# Editing a minibinder against a rhodanese-like protein

Our target is a rhodanese-like domain-containing protein from a Gammaproteobacteria bacterium.

Target sequence: MTSRLNAYWPRLAGLFLLGVIGFAAHAGEEGESPPSVEGATTIDIPEAQRLHAAGVKFIDVRNPRLFARRHVPGAIHLNLTDDFNLANLSATVGKDEPFVIYCSGITCSRSSDAAAWAVEWGFSQVKYFREGMAGWRDAGLPMVTSDD

Starting binder sequence: SEESEKEQRRLEKLLSKEERKEVKEIAKFLRKNLGKLKTREQARAAFQQFSIKIFSDPSMTKRQRFITQRRLMIEAKKALRELKAQ

A model of the two together, with the target as the first chain:
Amino acid sequence: MTSRLNAYWPRLAGLFLLGVIGFAAHAGEEGESPPSVEGATTIDIPEAQRLHAAGVKFIDVRNPRLFARRHVPGAIHLNLTDDFNLANLSATVGKDEPFVIYCSGITCSRSSDAAAWAVEWGFSQVKYFREGMAGWRDAGLPMVTSDD
Amino acid sequence: SEESEKEQRRLEKLLSKEERKEVKEIAKFLRKNLGKLKTREQARAAFQQFSIKIFSDPSMTKRQRFITQRRLMIEAKKALRELKAQ
Repeated sequence: MTSRLNAYWPRLAGLFLLGVIGFAAHAGEEGESPPSVEGATTIDIPEAQRLHAAGVKFIDVRNPRLFARRHVPGAIHLNLTDDFNLANLSATVGKDEPFVIYCSGITCSRSSDAAAWAVEWGFSQVKYFREGMAGWRDAGLPMVTSDD
Repeated sequence: SEESEKEQRRLEKLLSKEERKEVKEIAKFLRKNLGKLKTREQARAAFQQFSIKIFSDPSMTKRQRFITQRRLMIEAKKALRELKAQ
């Protein structure tokens, strides 16, 4: 096990390229996603609504069953565990194009993980919508549901 | 970060014994190699290259890829903080 991993990973480590510096994130309360992600902009419900109305792309990183049940209208589904990778995100949005990442709400770490990965992949306009689907629904905003 | 590490340990317990050993070996490799880097640009380039390899490795399950990618981000953040402190 160890010898196979070492042989594989040393070759990978030799392919270094340039990157970009982010800045410090704030810690959240226990059991909650962080209130901020270094290099991303945390947005609230009014700003999420404004960006959505402006045609800014929303990336839903939840599992497929949650997405199918309900999601933000026009959201692009990139499941965090499989589809949310550098190749797929680059095919979806430009590196300097603003976009919103969301998951279920403030107890869901998927959107903070996704936002952090996007920042380190070099996306410069990551909007972290921490309040997520729960906040969107509770504000009475339109949703696509499985009965649509 | 303490909450992030706590969640990561919980996720690693969902892995089989063999997968968990593999993630531990990758984490050790990452700490060693990211700690040698001299610039933030090098650290971020390494993060991008390792991310590509994780998502292209046919021997990893979906769960293993996610947990390994998340571990990679934790190790990369540590390396970047240490470079800032210098």

Every structure and effect here is computed rather than measured, based on how a prediction model rates the interface.

## Round 1: Tryptophan at 69

We begin with tryptophan in place of Gln69, in the binder's fourth helix, and predicted affinity falls sharply. The glutamine rests against the target's Trp117; with tryptophan, the model cannot place the binder reliably. The double ring is probably too bulky here. We keep the starting design.

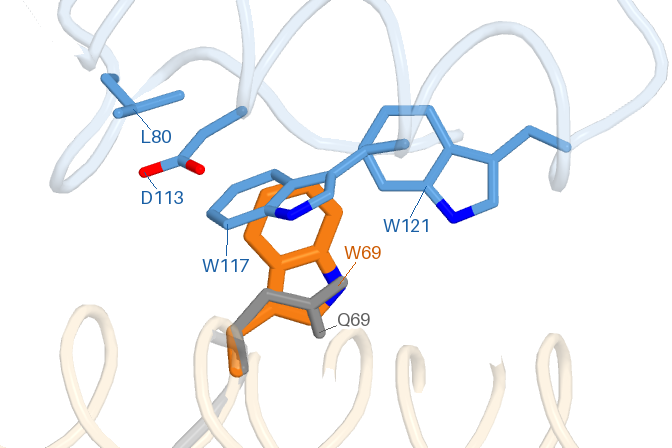
Tryptophan (orange) in place of Gln69 (gray), overlaid on the earlier pose, with target Leu80, Asp113, Trp117 and Trp121 in blue. Throughout, dashed lines are the polar contacts of just the one model drawn; the discussion ignores those that don't recur across predictions.

## Round 2: Valine at 40, methionine at 49

Next, helix 3 takes valine in place of Arg40 and methionine in place of Gln49. The pair ranks lower and is dropped. Neither original residue touches the target consistently. Methionine reaches the target's Leu15 as the binder shifts, so an added hydrophobic contact is no guarantee of improvement.

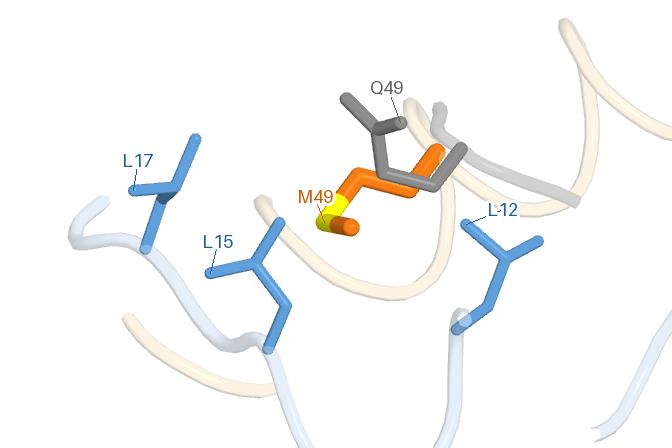
Methionine in place of Gln49, with target Leu12, Leu15 and Leu17.

## Round 3: Gln19, Glu63, Tyr66 and Arg84

Now we have glutamine in place of Glu19 in helix 2 and, in helix 4, glutamate in place of Arg63, tyrosine in place of Phe66 and arginine in place of Lys84. Predicted affinity rises, giving us a new running best.

The binder shifts, and positions 19 and 63 pick up the target's Leu17 and Phe23. Tyrosine preserves the aromatic packing against target Leu80, Thr81 and Trp117, while position 84 loses its salt bridge to target Glu38. We cannot credit any one edit.

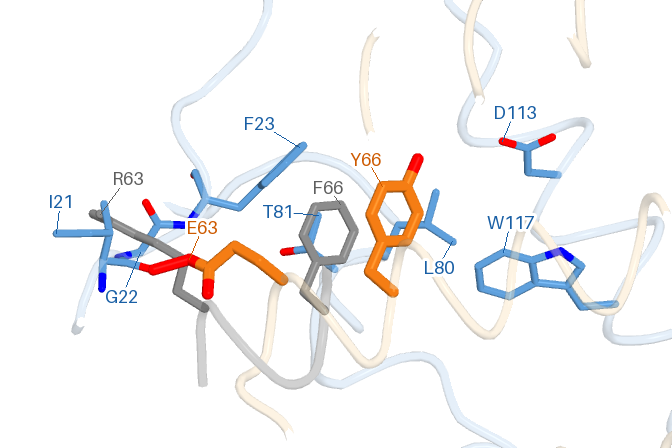
Tyrosine in place of Phe66 and glutamate in place of Arg63, with target Phe23, Leu80, Thr81 and Trp117.

## Round 4: Tyrosine at 29, histidine at 64

With tyrosine in place of Phe29 in helix 2 and histidine in place of Gln64 in helix 4, binding is less likely, by the model. Position 29 loses the target's Tyr8, and 64 stays off the interface. That lost ring contact may be the cost. We keep neither.

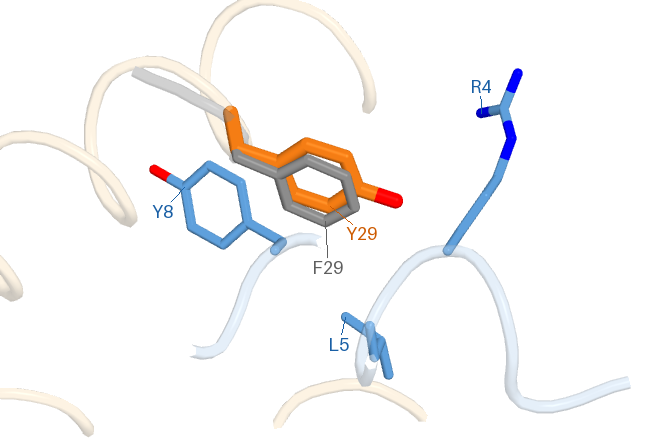
Tyrosine in place of Phe29, with target Arg4, Leu5 and Tyr8.

## Round 5: Gly29, Ser54, Tyr55 and Tyr69

Across helices 2 to 4, we try glycine in place of Phe29, serine in place of Ile54, and tyrosine in place of both Phe55 and Gln69. This ranks far lower and is discarded.

The binder docks differently. The tyrosines make new hydrogen bonds, including to the target's Leu80 backbone and Asp113, but the two small residues let go of target Tyr8 and Trp9. Glycine may also loosen its helix.

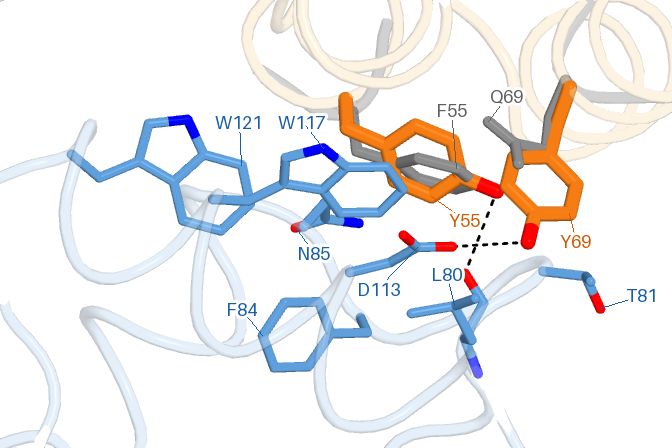
Tyrosines in place of Phe55 and Gln69, with target Leu80, Phe84, Asp113 and Trp117.

## Round 6: Proline at 37

Proline in place of Leu37 leaves predicted affinity about level. Neither residue engages the target, and this loop presumably accommodates proline's rigid backbone. Leucine stays.

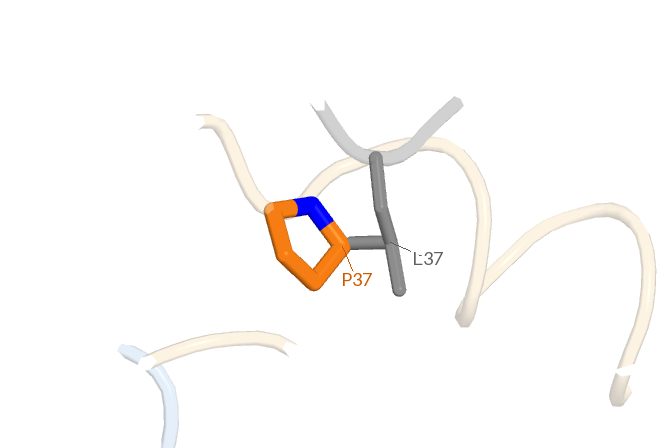
Proline in place of Leu37, with no target residue near enough to show.

## Round 7: Tyr40, Glu62, Val63 and Tyr84

Take tyrosine in place of Arg40 in helix 3, plus glutamate in place of Lys62, valine in place of Glu63 and tyrosine in place of Arg84 in helix 4. Predicted affinity plunges, and no dependable pose emerges. Lys62 pairs with the target's Asp82, so reversing its charge may cause repulsion, though the other edits could contribute. All four go.

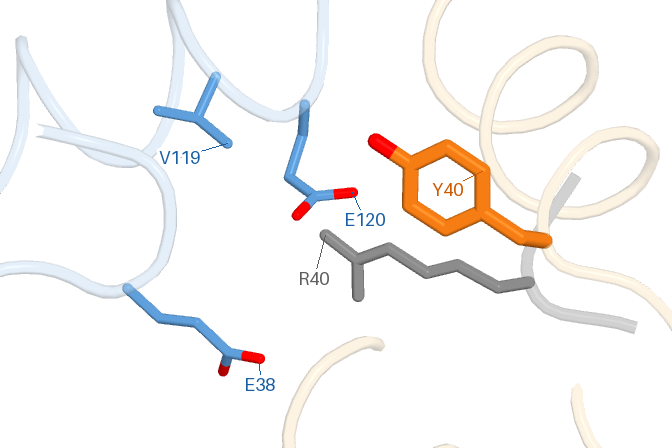
Tyrosine in place of Arg40, overlaid on the earlier pose, with target Glu38, Val119 and Glu120.

## Round 8: Tyrosine at 76

What about tyrosine in place of Ala76, in helix 4? It ranks far higher and becomes the running best. Alanine makes no lasting contact, whereas tyrosine lies against the target's Glu120 and hydrogen-bonds to it as the binder shifts. Here a single edit earns the credit, probably because the ring spans a gap and brings a hydroxyl to an acidic partner.

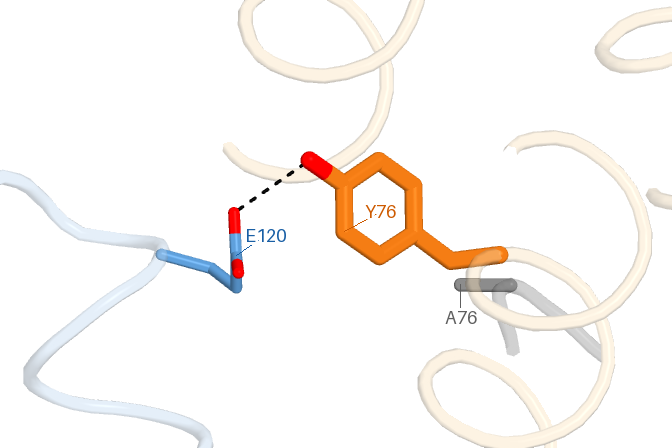
Tyrosine in place of Ala76, with target Glu120.

## Round 9: Arg22, Gly46, Lys47 and Met50

Helix 2 takes arginine in place of Glu22; helix 3 takes glycine in place of Ala46, lysine in place of Phe47 and methionine in place of Phe50. The model finds binding far less likely and offers no convincing pose.

In the running best, which we retain, Phe47 presses on target Glu120 and Trp121, and Phe50 on target Trp9. Removing both rings plausibly strips away central hydrophobic packing.

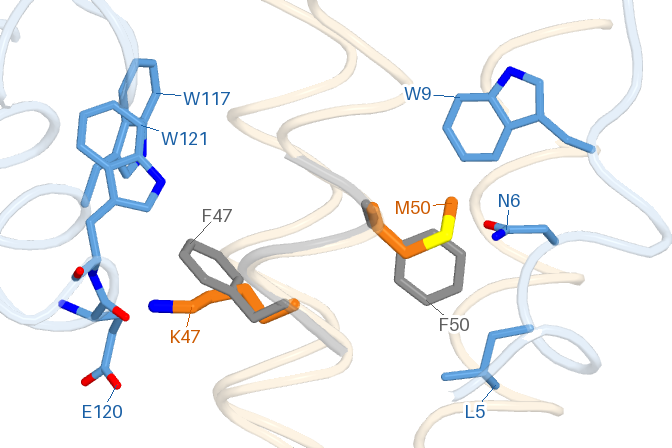
Lysine in place of Phe47 and methionine in place of Phe50, overlaid on the earlier pose, with target Trp9, Glu120 and Trp121.

## Round 10: Threonine at 59, methionine at 69

We now put threonine in place of Ser59, in a loop, and methionine in place of Gln69. Predicted affinity rises, and both join the running best.

Threonine only grazes the target's Leu12. Methionine keeps the contact with target Trp117, and its flexible, nonpolar chain may suit that ring better than an amide does. The shifted binder also gains packing against target Trp9, Leu86 and Trp121. The credit belongs to the pair.

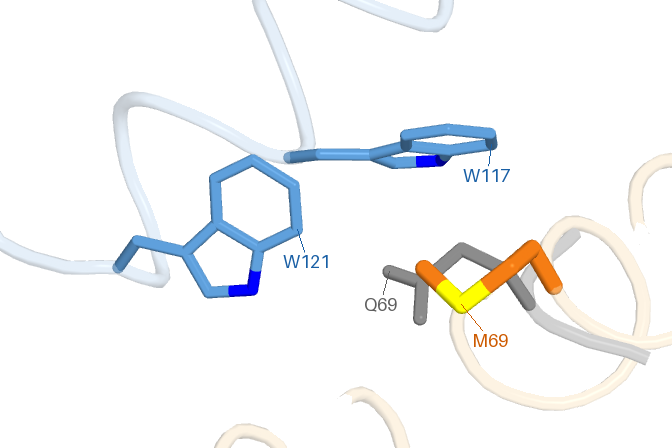
Methionine in place of Gln69, with target Trp117 and Trp121.

## Round 11: Ser19, Tyr29, Phe44 and Arg52

Here helix 2 gets serine in place of Gln19 and tyrosine in place of Phe29, and helix 3 gets phenylalanine in place of Arg44 and arginine in place of Ile52. The result ranks much lower, so we leave it.

Tyr29 keeps phenylalanine's contacts this time. Likelier causes are the lost salt bridge from 44 to target Glu120, the fading contact from 52 to target Leu86, and binder Gln48's reduced hold on target Glu120 and Trp121.

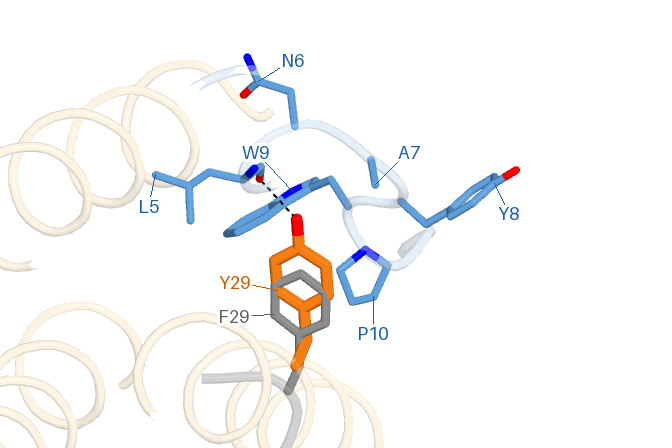
Tyrosine in place of Phe29, with target Tyr8, Trp9 and Pro10.

## Round 12: Alanine at 49, arginine at 63

Alanine in place of Gln49 and arginine in place of Glu63 hardly move the ranking, and neither is kept. The old side chains only brush the target, at Thr2, Leu5 and Val20, so there is apparently little to lose.

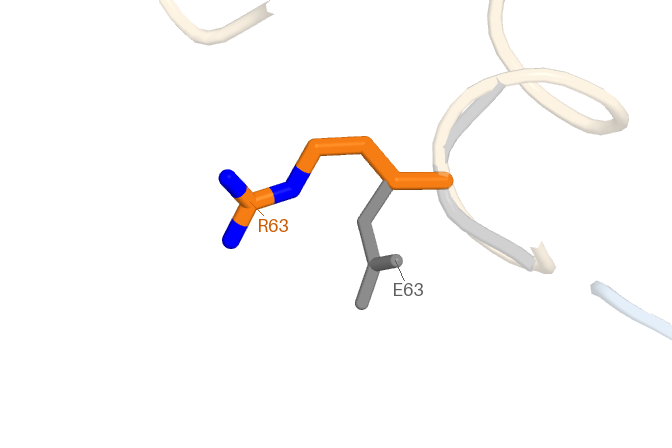
Arginine in place of Glu63, with no target residue near enough to show.

## Round 13: Met14, Phe42, Gln70 and Gly77

Consider methionine in place of Leu14 in helix 1, phenylalanine in place of Gln42 in helix 3, and glutamine in place of Arg70 with glycine in place of Lys77 in helix 4. Predicted affinity falls steeply; the running best stands.

Positions 14 and 42 remain outside the interface. Position 70 trades its salt bridge with target Asp113 for hydrogen bonds, and 77 loses its bridges to target Glu38 and Glu120. Removing two positive charges opposite this acidic surface may explain why the binder docks differently.

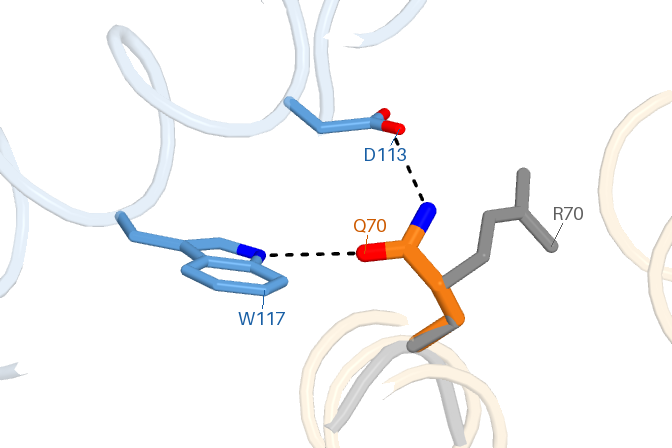
Glutamine in place of Arg70, with target Asp113 and Trp117.

## Round 14: Tyrosine at 18, methionine at 57

With tyrosine in place of Glu18 in helix 2 and methionine in place of Asp57 in a loop, the design ranks lower and is set aside. Position 18 is marginal either way. Methionine packs against target Trp9 and Ala13 but gives up aspartate's hydrogen bond to Trp9, possibly a poor exchange. Binder Gln48 also loses contacts.

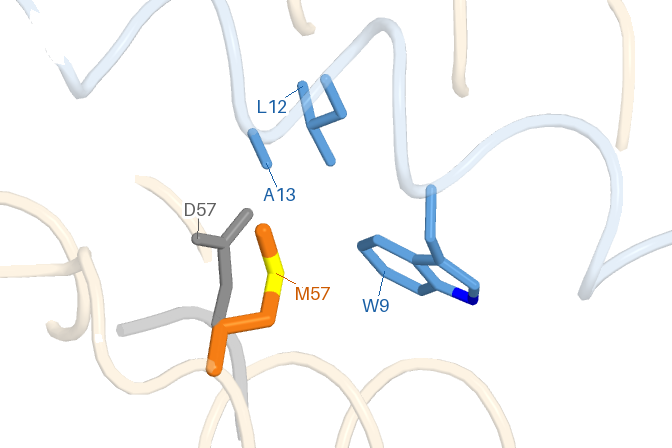
Methionine in place of Asp57, with target Trp9, Leu12 and Ala13.

## Round 15: Met18, Met19, Tyr22 and Ile55

Next come methionine in place of both Glu18 and Gln19, tyrosine in place of Glu22 and isoleucine in place of Phe55. By the model, binding is much less likely, and we keep none.

The helix 2 edits forfeit only faint contacts. In helix 3, however, Phe55 spans target Asp82, Phe84 and Asn85, while isoleucine reaches only Asn85. That suggests this target loop prefers a broad ring.

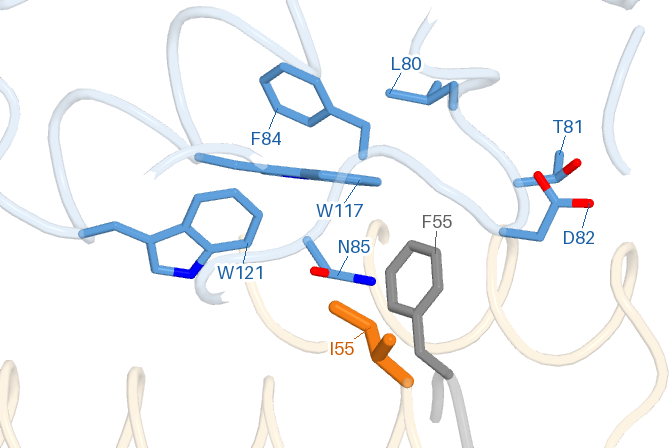
Isoleucine in place of Phe55, with target Asp82, Phe84 and Asn85.

## Round 16: Phe42, Lys44, Phe59 and Ser62

We try phenylalanine in place of both Gln42 and Thr59, lysine in place of Arg44 and serine in place of Lys62. Predicted affinity holds roughly steady, and the running best stays.

Two salt bridges disappear, yet Lys44 still touches target Glu120, and Ser62 hydrogen-bonds to target Asp82. New contacts with target Arg4, from binder Phe59 and Glu22, may compensate.

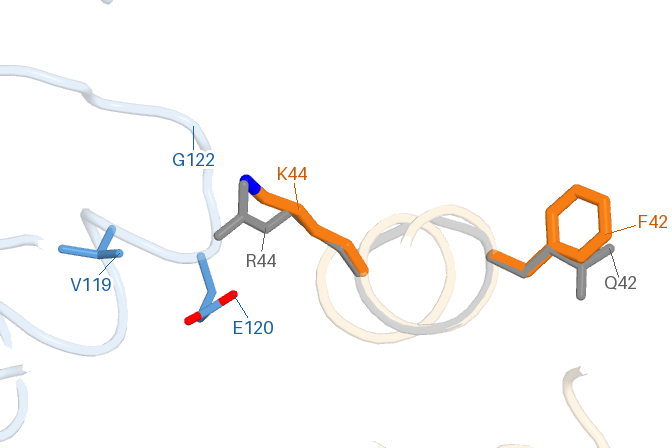
Lysine in place of Arg44 and phenylalanine in place of Gln42, with target Val119, Glu120 and Gly122.

## Round 17: Lysine at 59, glycine at 69

Lysine in place of Thr59 and glycine in place of Met69 send the ranking far lower, and both are dropped. Position 59 loses only a glancing contact, but glycine scarcely reaches the target's Trp117. It probably leaves a hollow and may destabilize helix 4.

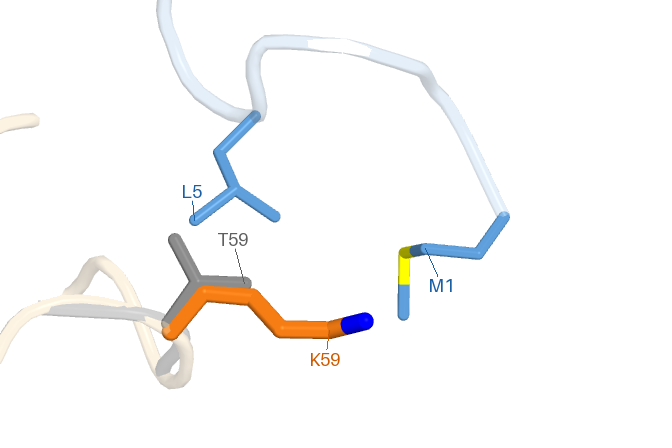
Lysine in place of Thr59, with target Met1 and Leu5.

## What this target wants from a binder

Our overall best combines the edits of rounds 3, 8 and 10. It ranks far above the start, with a confidently predicted interface.

Final sequence: SEESEKEQRRLEKLLSKEQRKEVKEIAKFLRKNLGKLKTREQARAAFQQFSIKIFSDPTMTKEQRYITMRRLMIEYKKALRELRAQ

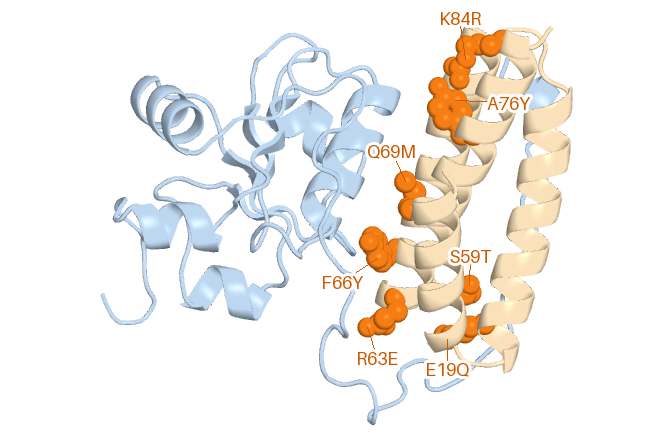
The final complex, with the target pale blue, the binder pale orange and side chains that differ from the start as orange spheres.

The predictions favor hydrophobic cover for the target's tryptophans: binder Phe29, Phe50 and Ile54 on Trp9, Phe47 on Trp117 and Trp121, and a medium-sized, flexible Met69 on Trp117. They also favor rings at binder positions 55 and 66, against the target loop from Leu80 to Asn85.

Around that packing, they favor polar partners. The clearest single gain is binder Tyr76 against target Glu120. The binder's positive Arg44, Lys62, Arg70 and Lys77 meet the target's acidic residues, although the bridges at 44 and 62 appear replaceable. Binder Gln48, Ser51 and Asp57 add hydrogen bonds.

The predictions argue against tryptophan at 69. Less certainly, since these edits come in groups, they disfavor glycine there, shrinking the interface phenylalanines, a negative charge at 62, and removing the positive charges at 70 and 77.